User: How does this antibody Fv sit on its target, 3-demethylubiquinone-9 3-methyltransferase from Lactococcus?

Target: MSILLDLNSEDKEAMAEAQEFWNHLSDSGKVTINMPFEEQFWGGAMGDFTDKYGVRWMLHAQPYSKLGEM

Starting design: VH: EVQLVQSGAEVKKPGSSVKVSCKASGYTFTKSAIHWVRQAPGQGLEWIGYIESLKGATKYAQKFQGRVTLTSDKSTSTAYMELSSLRSEDTAVYYCARDLDYLSRLDVWGQGTTVTVSS VL: DIQMTQSPSSLSASVGDRVTITCRASEHIFDFLSWYQQKPGKVPKLLIYNIKNLYEGVPSRFSGSGSGTDFTLTISSLQPEDVATYYCQHSMFGLWTFGQGTRLEIK

This is the structural model for those sequences.
Amino acid sequence: MSILLDLNSEDKEAMAEAQEFWNHLSDSGKVTINMPFEEQFWGGAMGDFTDKYGVRWMLHAQPYSKLGEM
Amino acid sequence: EVQLVQSGAEVKKPGSSVKVSCKASGYTFTKSAIHWVRQAPGQGLEWIGYIESLKGATKYAQKFQGRVTLTSDKSTSTAYMELSSLRSEDTAVYYCARDLDYLSRLDVWGQGTTVTVSS
Amino acid sequence: DIQMTQSPSSLSASVGDRVTITCRASEHIFDFLSWYQQKPGKVPKLLIYNIKNLYEGVPSRFSGSGSGTDFTLTISSLQPEDVATYYCQHSMFGLWTFGQGTRLEIK
């Protein structure tokens, strides 16, 4: 089972909240970090972790103004 | 024009290593990831891994973890794939492909490099 | 790991036929699903990304649909140049897996 939290990387308040949520989870020691939530080459961020029930979560951020741009 | 140009065909013995290059041109190399995909004769596409070109971060398919190393050289806009401990089942065409967007699409592919592993 | 299974493995159809190819993921992959075409002797080519978005230059007879774990590539009216092997692919968690491919031929 997987959970996706998708964000607009252009929304600075949402990104700050997501980073704080991530930092809290990471500092808790209660989850397994598979990929740290960090800035990526497309101008957004991505990270994923597995909780104690084996559920895998992905936090994904991308610039919404560029959706569908080719 | 955007191009990925790969190094030439290789013939290797079992137990050896191969290093394939992929030179990018016509776009900003450091704003991309380069993926490696192989295709054994008569078989389908098999993803090997990617390297993002700015920081050099990599991700590998589990099957290749420990045998593959992806690197890049920003100054020459070139990505490399090295596969070690070669076996006959590693005989394949190896492709590089460009990913400019959030890991959703491989829009430009190299011409492929045939690697033949035989005793 | 998330596996991708395509159906059918191969098919033959006539010019003008509507062709459907299905792809099933072993887990929910949201919209991290793309389709590729590989014509005989050629390199693979992106057709569709994020389930239904046609890549630049892809003819409008190609379409994609589906959600969750079940996805479909449709060719509304098969043309001779569509002879190829078609691959679905997921990129969930930044890990990529191709389906095994579907070989399409003209009768």
């Amino acid at each position: 089972m997987s959970i996706l939290l998708d964000l607009n990387s252009e929304d600075k308040e949402a990104m700050a909240e997501a980073q704080e949520f991530w930092n809290h989870l990471s500092d808790s020691g209660k989850v397994t970090i598979n990929m740290p939530f960090e800035e990526q080459f497309w101008g957004g961020a991505m990270g994923d972790f597995t909780d104690k029930y084996g559920v895998r979560w992905m936090l994904h951020a991308q610039p919404y103004s560029k959706l569908g741009e080719m | 024009e955007v191009q990925l140009v790969q190094s030439g065909a290789e013939v290797k013995k079992p137990g050896s290593s191969v290093k394939v290059s992929c030179k990018a041109s016509g776009y900003t190399f450091t704003k991309s990831a380069i993926h490696w995909v192989r295709q054994a004769p008569g078989q389908g596409l098999e993803w090997i891994g990617y390297i993002e070109s700015l920081k050099g971060a990599t991700k590998y398919a589990q099957k290749f973890q420990g045998r593959v190393t992806l690197t890049s050289d920003k100054s020459t806009s070139t990505a490399y794939m090295e596969l070690s401990s070669l076996r006959s089942e590693d005989t394949a065409v190896y492709y590089c492909a460009r990913d400019l967007d959030y890991l959703s699409r491989l829009d430009v592919w190299g011409q492929g490099t045939t690697v033949t592993v035989s005793s | 790991d998330i596996q991708m299974t395509q159906s059918p493995s191969s098919l033959s159809a006539s010019v003008g036929d509507r062709v459907t190819i299905t792809c099933r993921a072993s887990e929910h992959i949201f919209d991290f699903l793309s389709w590729y075409q590989q014509k005989p002797g050629k390199v693979p080519k992106l057709l569709i990304y994020n389930i239904k978005n046609l890549y630049e230059g892809v003819p409008s007879r190609f379409s994609g649909s589906g959600s969750g774990t079940d996805f479909t590539l449709t060719i509304s009216s098969l043309q001779p140049e569509d002879v190829a092997t078609y691959y679905c692919q997921h990129s969930m968690f930044g890990l990529w897996t191709f389906g095994q491919g579907t070989r399409l031929e003209i009768k």

Model: All structures, and all verdicts on binding, are computed rather than measured. Numbering is sequential along each chain; antibody residues are marked heavy or light, and unmarked ones are the target's.

Heavy Ala33, Glu52, Tyr102 and Leu103 gather around the target's Phe41, Trp42 and Met46. Light Phe30, Phe32, Met92 and Phe93 cover target strands bearing Leu4 and Met58, while light Tyr49 and Tyr55 meet the target's terminal Met70.

User: What does the opening trial of heavy L54F, heavy L103P and light F93W do?

Model: Heavy Leu54 has no stable partner, heavy Leu103 touches Phe41, Trp42 and Met46, and light Phe93, in CDR-L3, rests on Ser2, Asp48, Arg56 and Met58. The variant is predicted to bind more tightly and becomes the current lead. Light Trp93 keeps those partners and adds Trp57. Neither new heavy residue holds a contact, and heavy Lys59 leaves Met35. The broader ring may explain the gain, but its effect is not isolated.

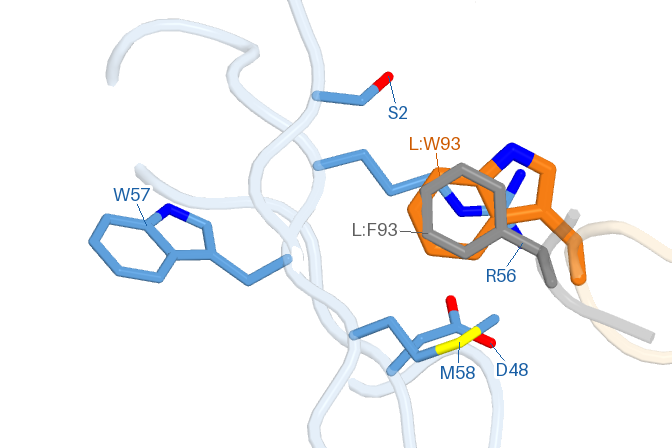
Light F93W, old side chain gray and new orange, with target Ser2, Asp48, Arg56, Trp57 and Met58 in blue. Each close-up shows one of several predicted models, with close polar atoms joined by dashes; the discussion ignores those that don't recur across predictions.

User: What about heavy D101F with light W93D?

Model: Heavy Asp101, in CDR-H3, grazes Phe41 and Trp42; light Trp93 covers the strands. The pair is predicted to be very damaging, and no reliable binding arrangement emerges. Aspartate probably sacrifices the ring's packing and may repel Asp48.

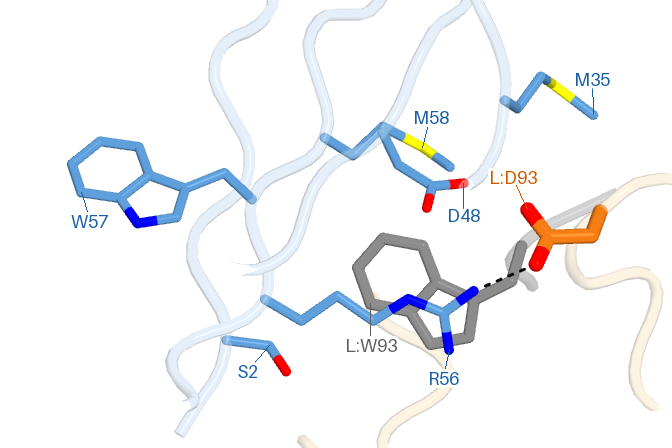
Light W93D near target Asp48, Arg56 and Met58.

User: And heavy D101R alone?

Model: Replacing that aspartate at the edge of Phe41 and Trp42 is predicted to be tolerated, with little change, so the current lead stays. The arginine lies against Trp42 and the antibody shifts. Heavy Tyr102 trades Met46 for Pro63 and Lys66, heavy Leu100 gains Met70, and heavy Ala33 loses Phe41. Gains and losses seem to cancel.

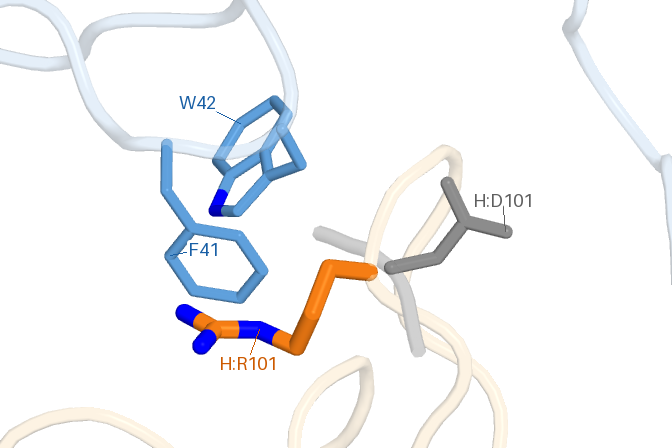
Heavy D101R beside target Phe41 and Trp42.

User: How do heavy D99Y and D101V fare?

Model: Both aspartates brush Phe41, and heavy Asp101 also skims Trp42. These replacements are predicted to diminish binding. The modelled placement is too uncertain for contacts to explain why.

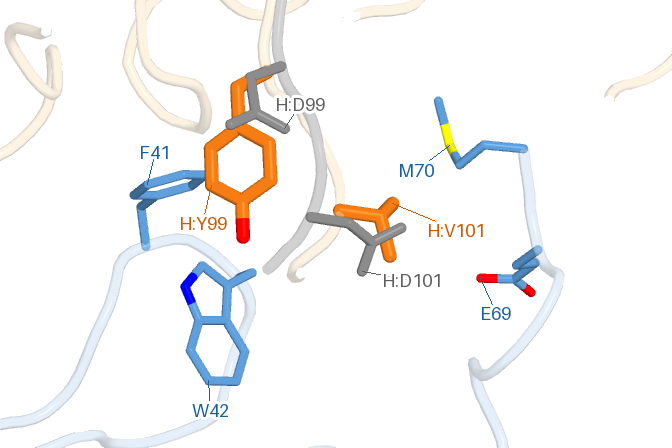
Heavy D101V and D99Y with target Phe41, Trp42 and Met70.

User: Suppose we combine heavy K55Q, heavy Y102I and light F30S?

Model: Heavy Lys55 just reaches Glu39, heavy Tyr102 lies against Trp42, Met46 and His60, and light Phe30 covers Ser2, Ile3 and Leu4. This design is predicted to bind far more weakly, with no dependable structure. Removing aromatic rings from separate patches is a plausible cause.

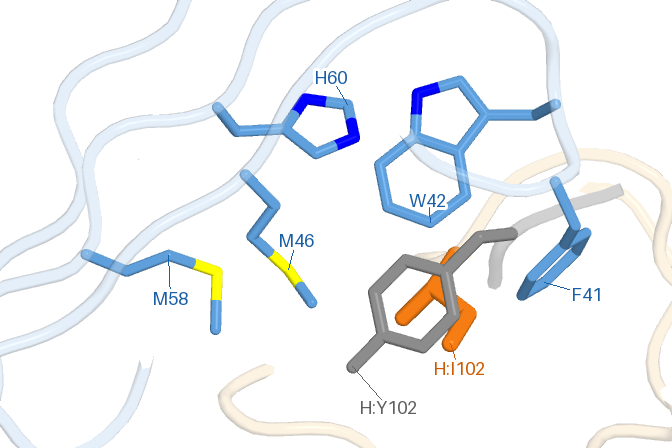
Heavy Y102I among target Trp42, Met46 and His60.

User: What happens with heavy K31L and A33Y?

Model: In CDR-H1, heavy Lys31 skims Phe41 and heavy Ala33 sits against it. Predicted binding is about the same, and neither replacement is kept. Both new side chains contact Phe41, and the tyrosine also touches Trp42 and hydrogen-bonds to it and Gln40. Those bonds may merely repay the cost of taking polar groups out of water.

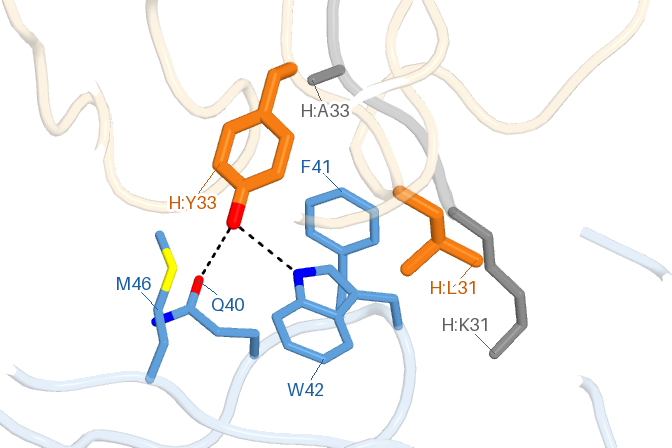
Heavy A33Y and K31L with target Gln40, Phe41 and Trp42.

User: And heavy A33L with light F30V?

Model: Heavy Ala33 meets Phe41, and light Phe30 covers Ser2 through Leu4. The combination is predicted to diminish binding sharply, leaving its geometry unresolved. Since heavy position 33 accepts tyrosine, suspicion falls on the lost ring, though branched leucine could also fit poorly.

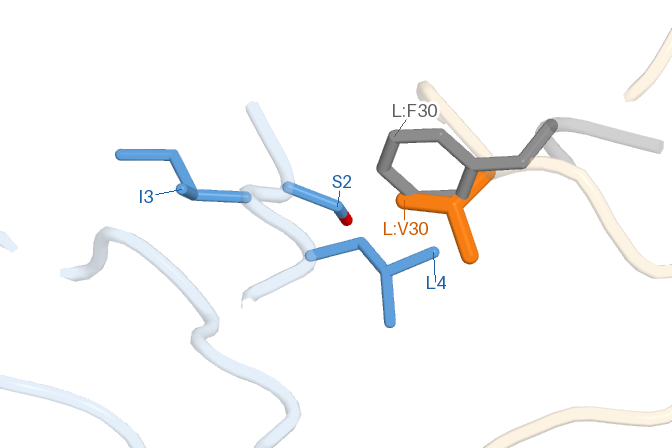
Light F30V beside target Ser2, Ile3 and Leu4.

User: What comes of heavy D99G plus light F32E?

Model: Heavy Asp99 grazes Phe41, while light Phe32, in CDR-L1, leans on Met58. This trial is predicted to be severely damaging and gives no trustworthy complex. A charge likely suits that greasy methionine badly, and glycine may loosen CDR-H3.

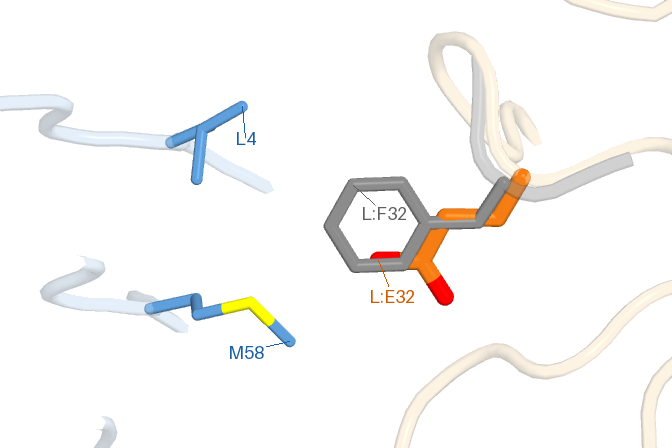
Light F32E near target Leu4 and Met58.

User: How about heavy D99K, heavy D101Y and light F32V?

Model: The aspartates border Phe41, and light Phe32 contacts Met58. The variant is predicted to bind much more weakly, and its placement is uncertain. Valine may fall short of Met58, though the bulkier heavy residues could also disturb their loop.

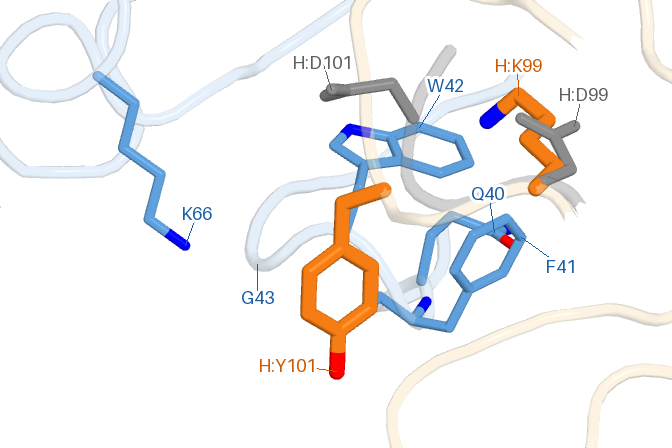
Heavy D101Y and D99K, overlaid on the earlier design's pose, near target Phe41 and Trp42.

User: What of heavy Y102Q with light N53I and W93E?

Model: Heavy Tyr102 touches Trp42, Met46 and His60, light Asn53 has no lasting partner, and light Trp93 spans the patch around Asp48. A large loss of binding is predicted, without a credible arrangement. Polar side chains probably cannot replace the rings' packing, and an acid again risks repelling Asp48.

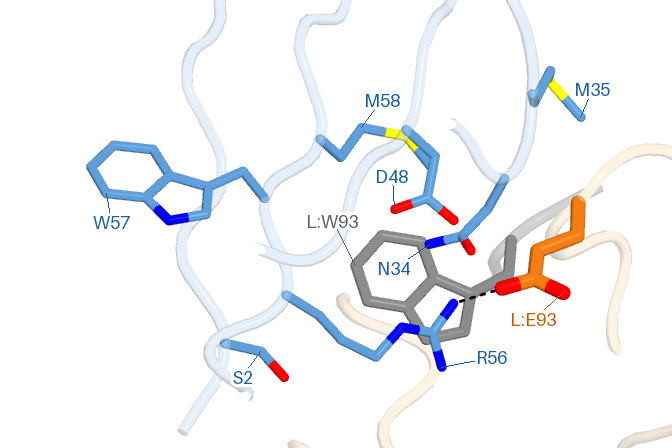
Light W93E with target Asp48, Arg56, Trp57 and Met58.

User: And heavy R105G with light G94F?

Model: Neither original residue consistently touches the target in the current lead. Together the replacements are predicted to boost binding, and both carry forward. Light Phe94 nestles against Met35, Gln40, Trp42 and Met46, plausibly filling unused hydrophobic space. Heavy Gly105 only brushes Met70, but heavy Ser104 now meets it, and light Tyr49 hydrogen-bonds to the Gly68 backbone. Either replacement could contribute.

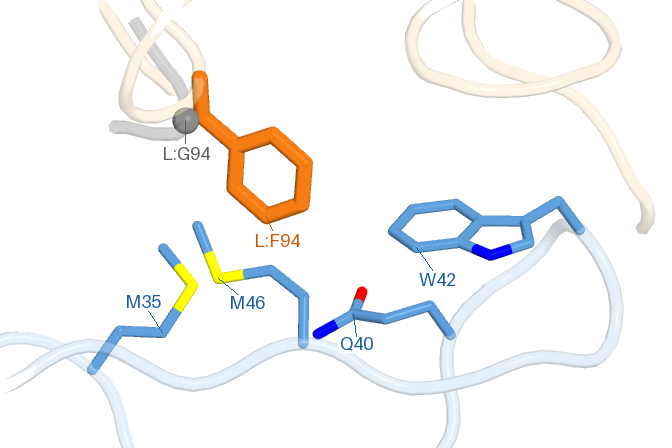
Light G94F among target Met35, Gln40, Trp42 and Met46.

User: What do heavy A33T, D99S and Y102H do?

Model: Heavy Ala33 and Asp99 now both rest on Phe41, and heavy Tyr102 on Trp42 and His60. The set is predicted to be highly damaging. Threonine and serine scarcely reach Phe41, histidine touches Trp42 and Met46, and light Phe94 loses Gln40 and Trp42. The fit around the target's aromatic loop apparently slackens.

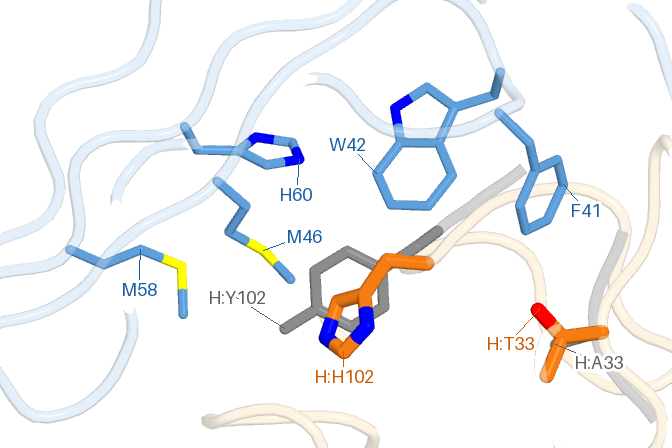
Heavy Y102H and A33T with target Phe41, Trp42, Met46 and His60.

User: What about heavy E52D?

Model: Heavy Glu52, in CDR-H2, lies against Phe41. Shortening it is predicted to be advantageous, making this the current lead. Aspartate keeps the charge and the contact, while light Phe32 gains Leu4. The antibody may settle differently, but the contacts offer no clear explanation.

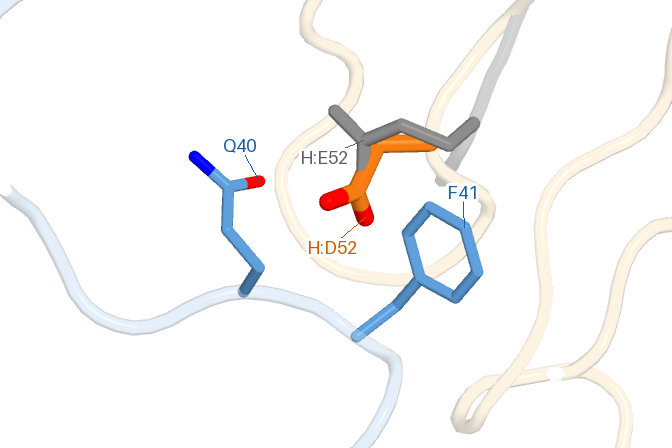
Heavy E52D beside target Gln40 and Phe41.

User: How does heavy D101R behave in this background?

Model: Heavy Asp101 now sits against Trp42. Here the replacement is predicted to diminish binding greatly. Arginine contacts Phe41 and Trp42 and hydrogen-bonds to His60. Heavy Tyr102, however, loses Met46 and its own backbone bond to His60, moving toward Gln62, Pro63 and Leu67, and heavy Asp99 leaves Phe41. A previously tolerated replacement seems costly once its neighbors have more to lose.

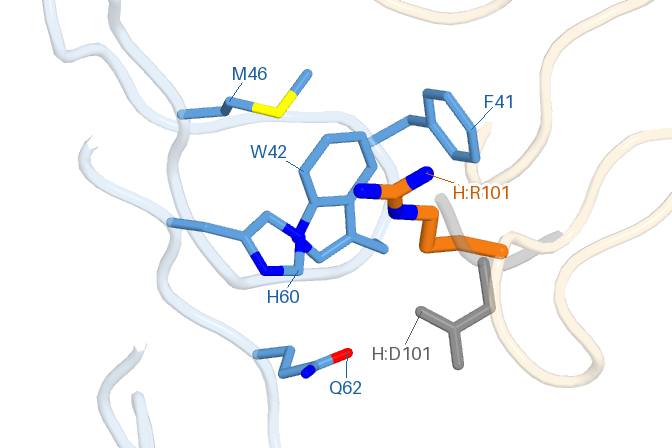
Heavy D101R with target Phe41, Trp42 and His60.

User: And heavy K31H, S32T and L100D?

Model: Each original residue skims Phe41, and heavy Leu100 also grazes Trp42. The design is predicted to bind more weakly. Contacts stay marginal, with the aspartate also brushing Met70, so they explain little; charge in these nonpolar surroundings may be unfavorable.

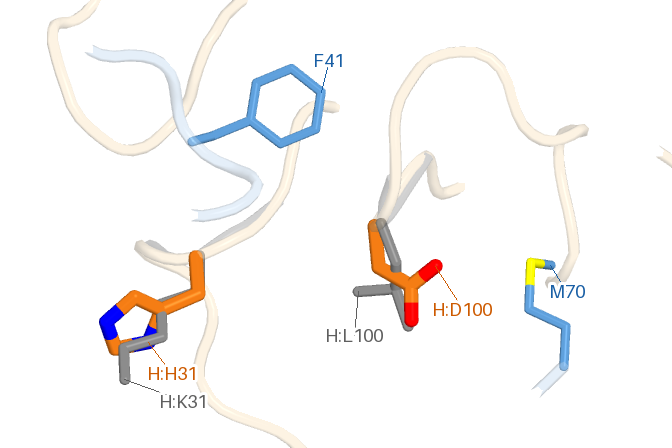
Heavy L100D and K31H near target Phe41 and Met70.

User: What follows from heavy D107N with light Y49D?

Model: Heavy Asp107 touches Met70. Light Tyr49, a framework residue, lies against Gly68 and Met70 and hydrogen-bonds to their backbones. The pair is predicted to be strongly damaging. Light Asp49 hardly reaches Met70, and heavy Asn107 and Ser104 let go of it, suggesting that the target's tail loses its anchorage.

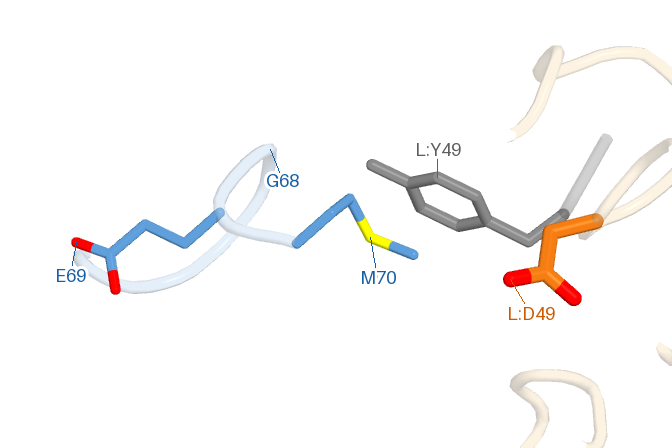
Light Y49D beside target Gly68, Glu69 and Met70.

User: How about heavy S104G with light E56W?

Model: Heavy Ser104 contacts Met70, which light Glu56, in CDR-L2, only grazes. This variant is predicted to bind more tightly and becomes the current lead. Glycine holds no contact, tryptophan still only grazes Met70, and light Phe32 loses Leu4, so the contacts leave the gain unexplained.

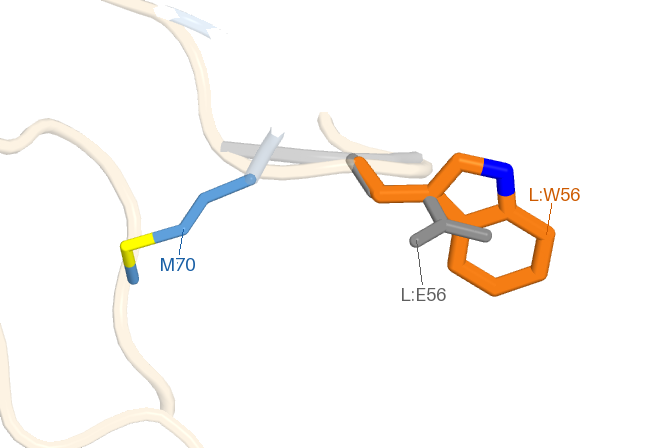
Light E56W near target Met70.

User: And heavy D101E with light Y55K and F94A?

Model: Heavy Asp101 brushes Phe41, Trp42 and Met70, light Tyr55 touches Met70, and light Phe94 meets Met35, Gln40 and Trp42. The replacements are predicted to diminish binding steeply. Glutamate contacts Phe41 and Trp42 and hydrogen-bonds to His60, and lysine retains Met70. Alanine scarcely reaches Met35 and Met46, while heavy Tyr102 loses Met46 and Met58. Lost hydrophobic packing likely outweighs the new bond.

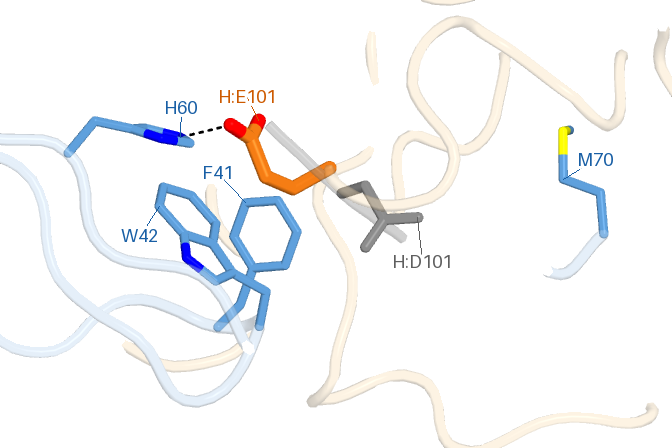
Heavy D101E with target Phe41, Trp42, His60 and Met70.

User: Which design is best overall?

Model: The one carrying heavy E52D, L54F, L103P, S104G and R105G with light E56W, F93W and G94F. It is predicted to bind far more tightly than the start, through a confidently modelled interface.

Final design: VH: EVQLVQSGAEVKKPGSSVKVSCKASGYTFTKSAIHWVRQAPGQGLEWIGYIDSFKGATKYAQKFQGRVTLTSDKSTSTAYMELSSLRSEDTAVYYCARDLDYPGGLDVWGQGTTVTVSS VL: DIQMTQSPSSLSASVGDRVTITCRASEHIFDFLSWYQQKPGKVPKLLIYNIKNLYWGVPSRFSGSGSGTDFTLTISSLQPEDVATYYCQHSMWFLWTFGQGTRLEIK

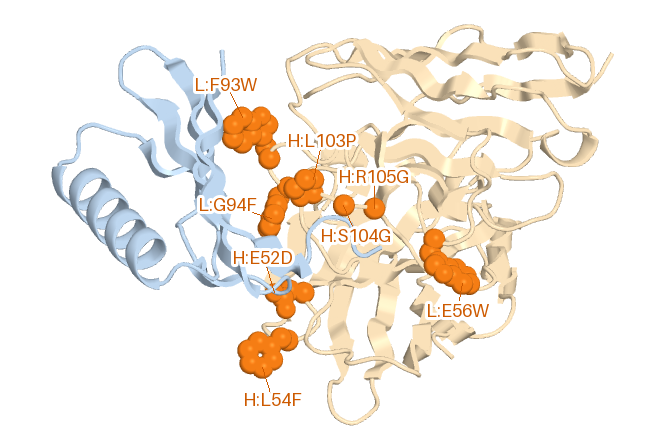
The final complex, target pale blue and antibody pale orange, with side chains that differ from the start as orange spheres.

User: What does this target want from a binder?

Model: The predictions favor aromatic rings across its methionine-rich surface: light Phe30 on Ser2 through Leu4, light Phe32 and Trp93 on Met58, light Phe94 against Met35 and Trp42, and heavy Tyr102 across Trp42, Met46, Met58 and His60, with a backbone bond to His60. Around Phe41, they favor compact heavy Ala33, Asp52 and Asp99, although tyrosine is tolerated at heavy position 33. At the tail, they favor light Tyr49, light Tyr55 and heavy Asp107 holding Met70.

They disfavor trading those rings for small, polar or charged side chains, though that evidence comes from combined replacements. They also warn against longer side chains at heavy position 101 that gain contacts while displacing heavy Tyr102.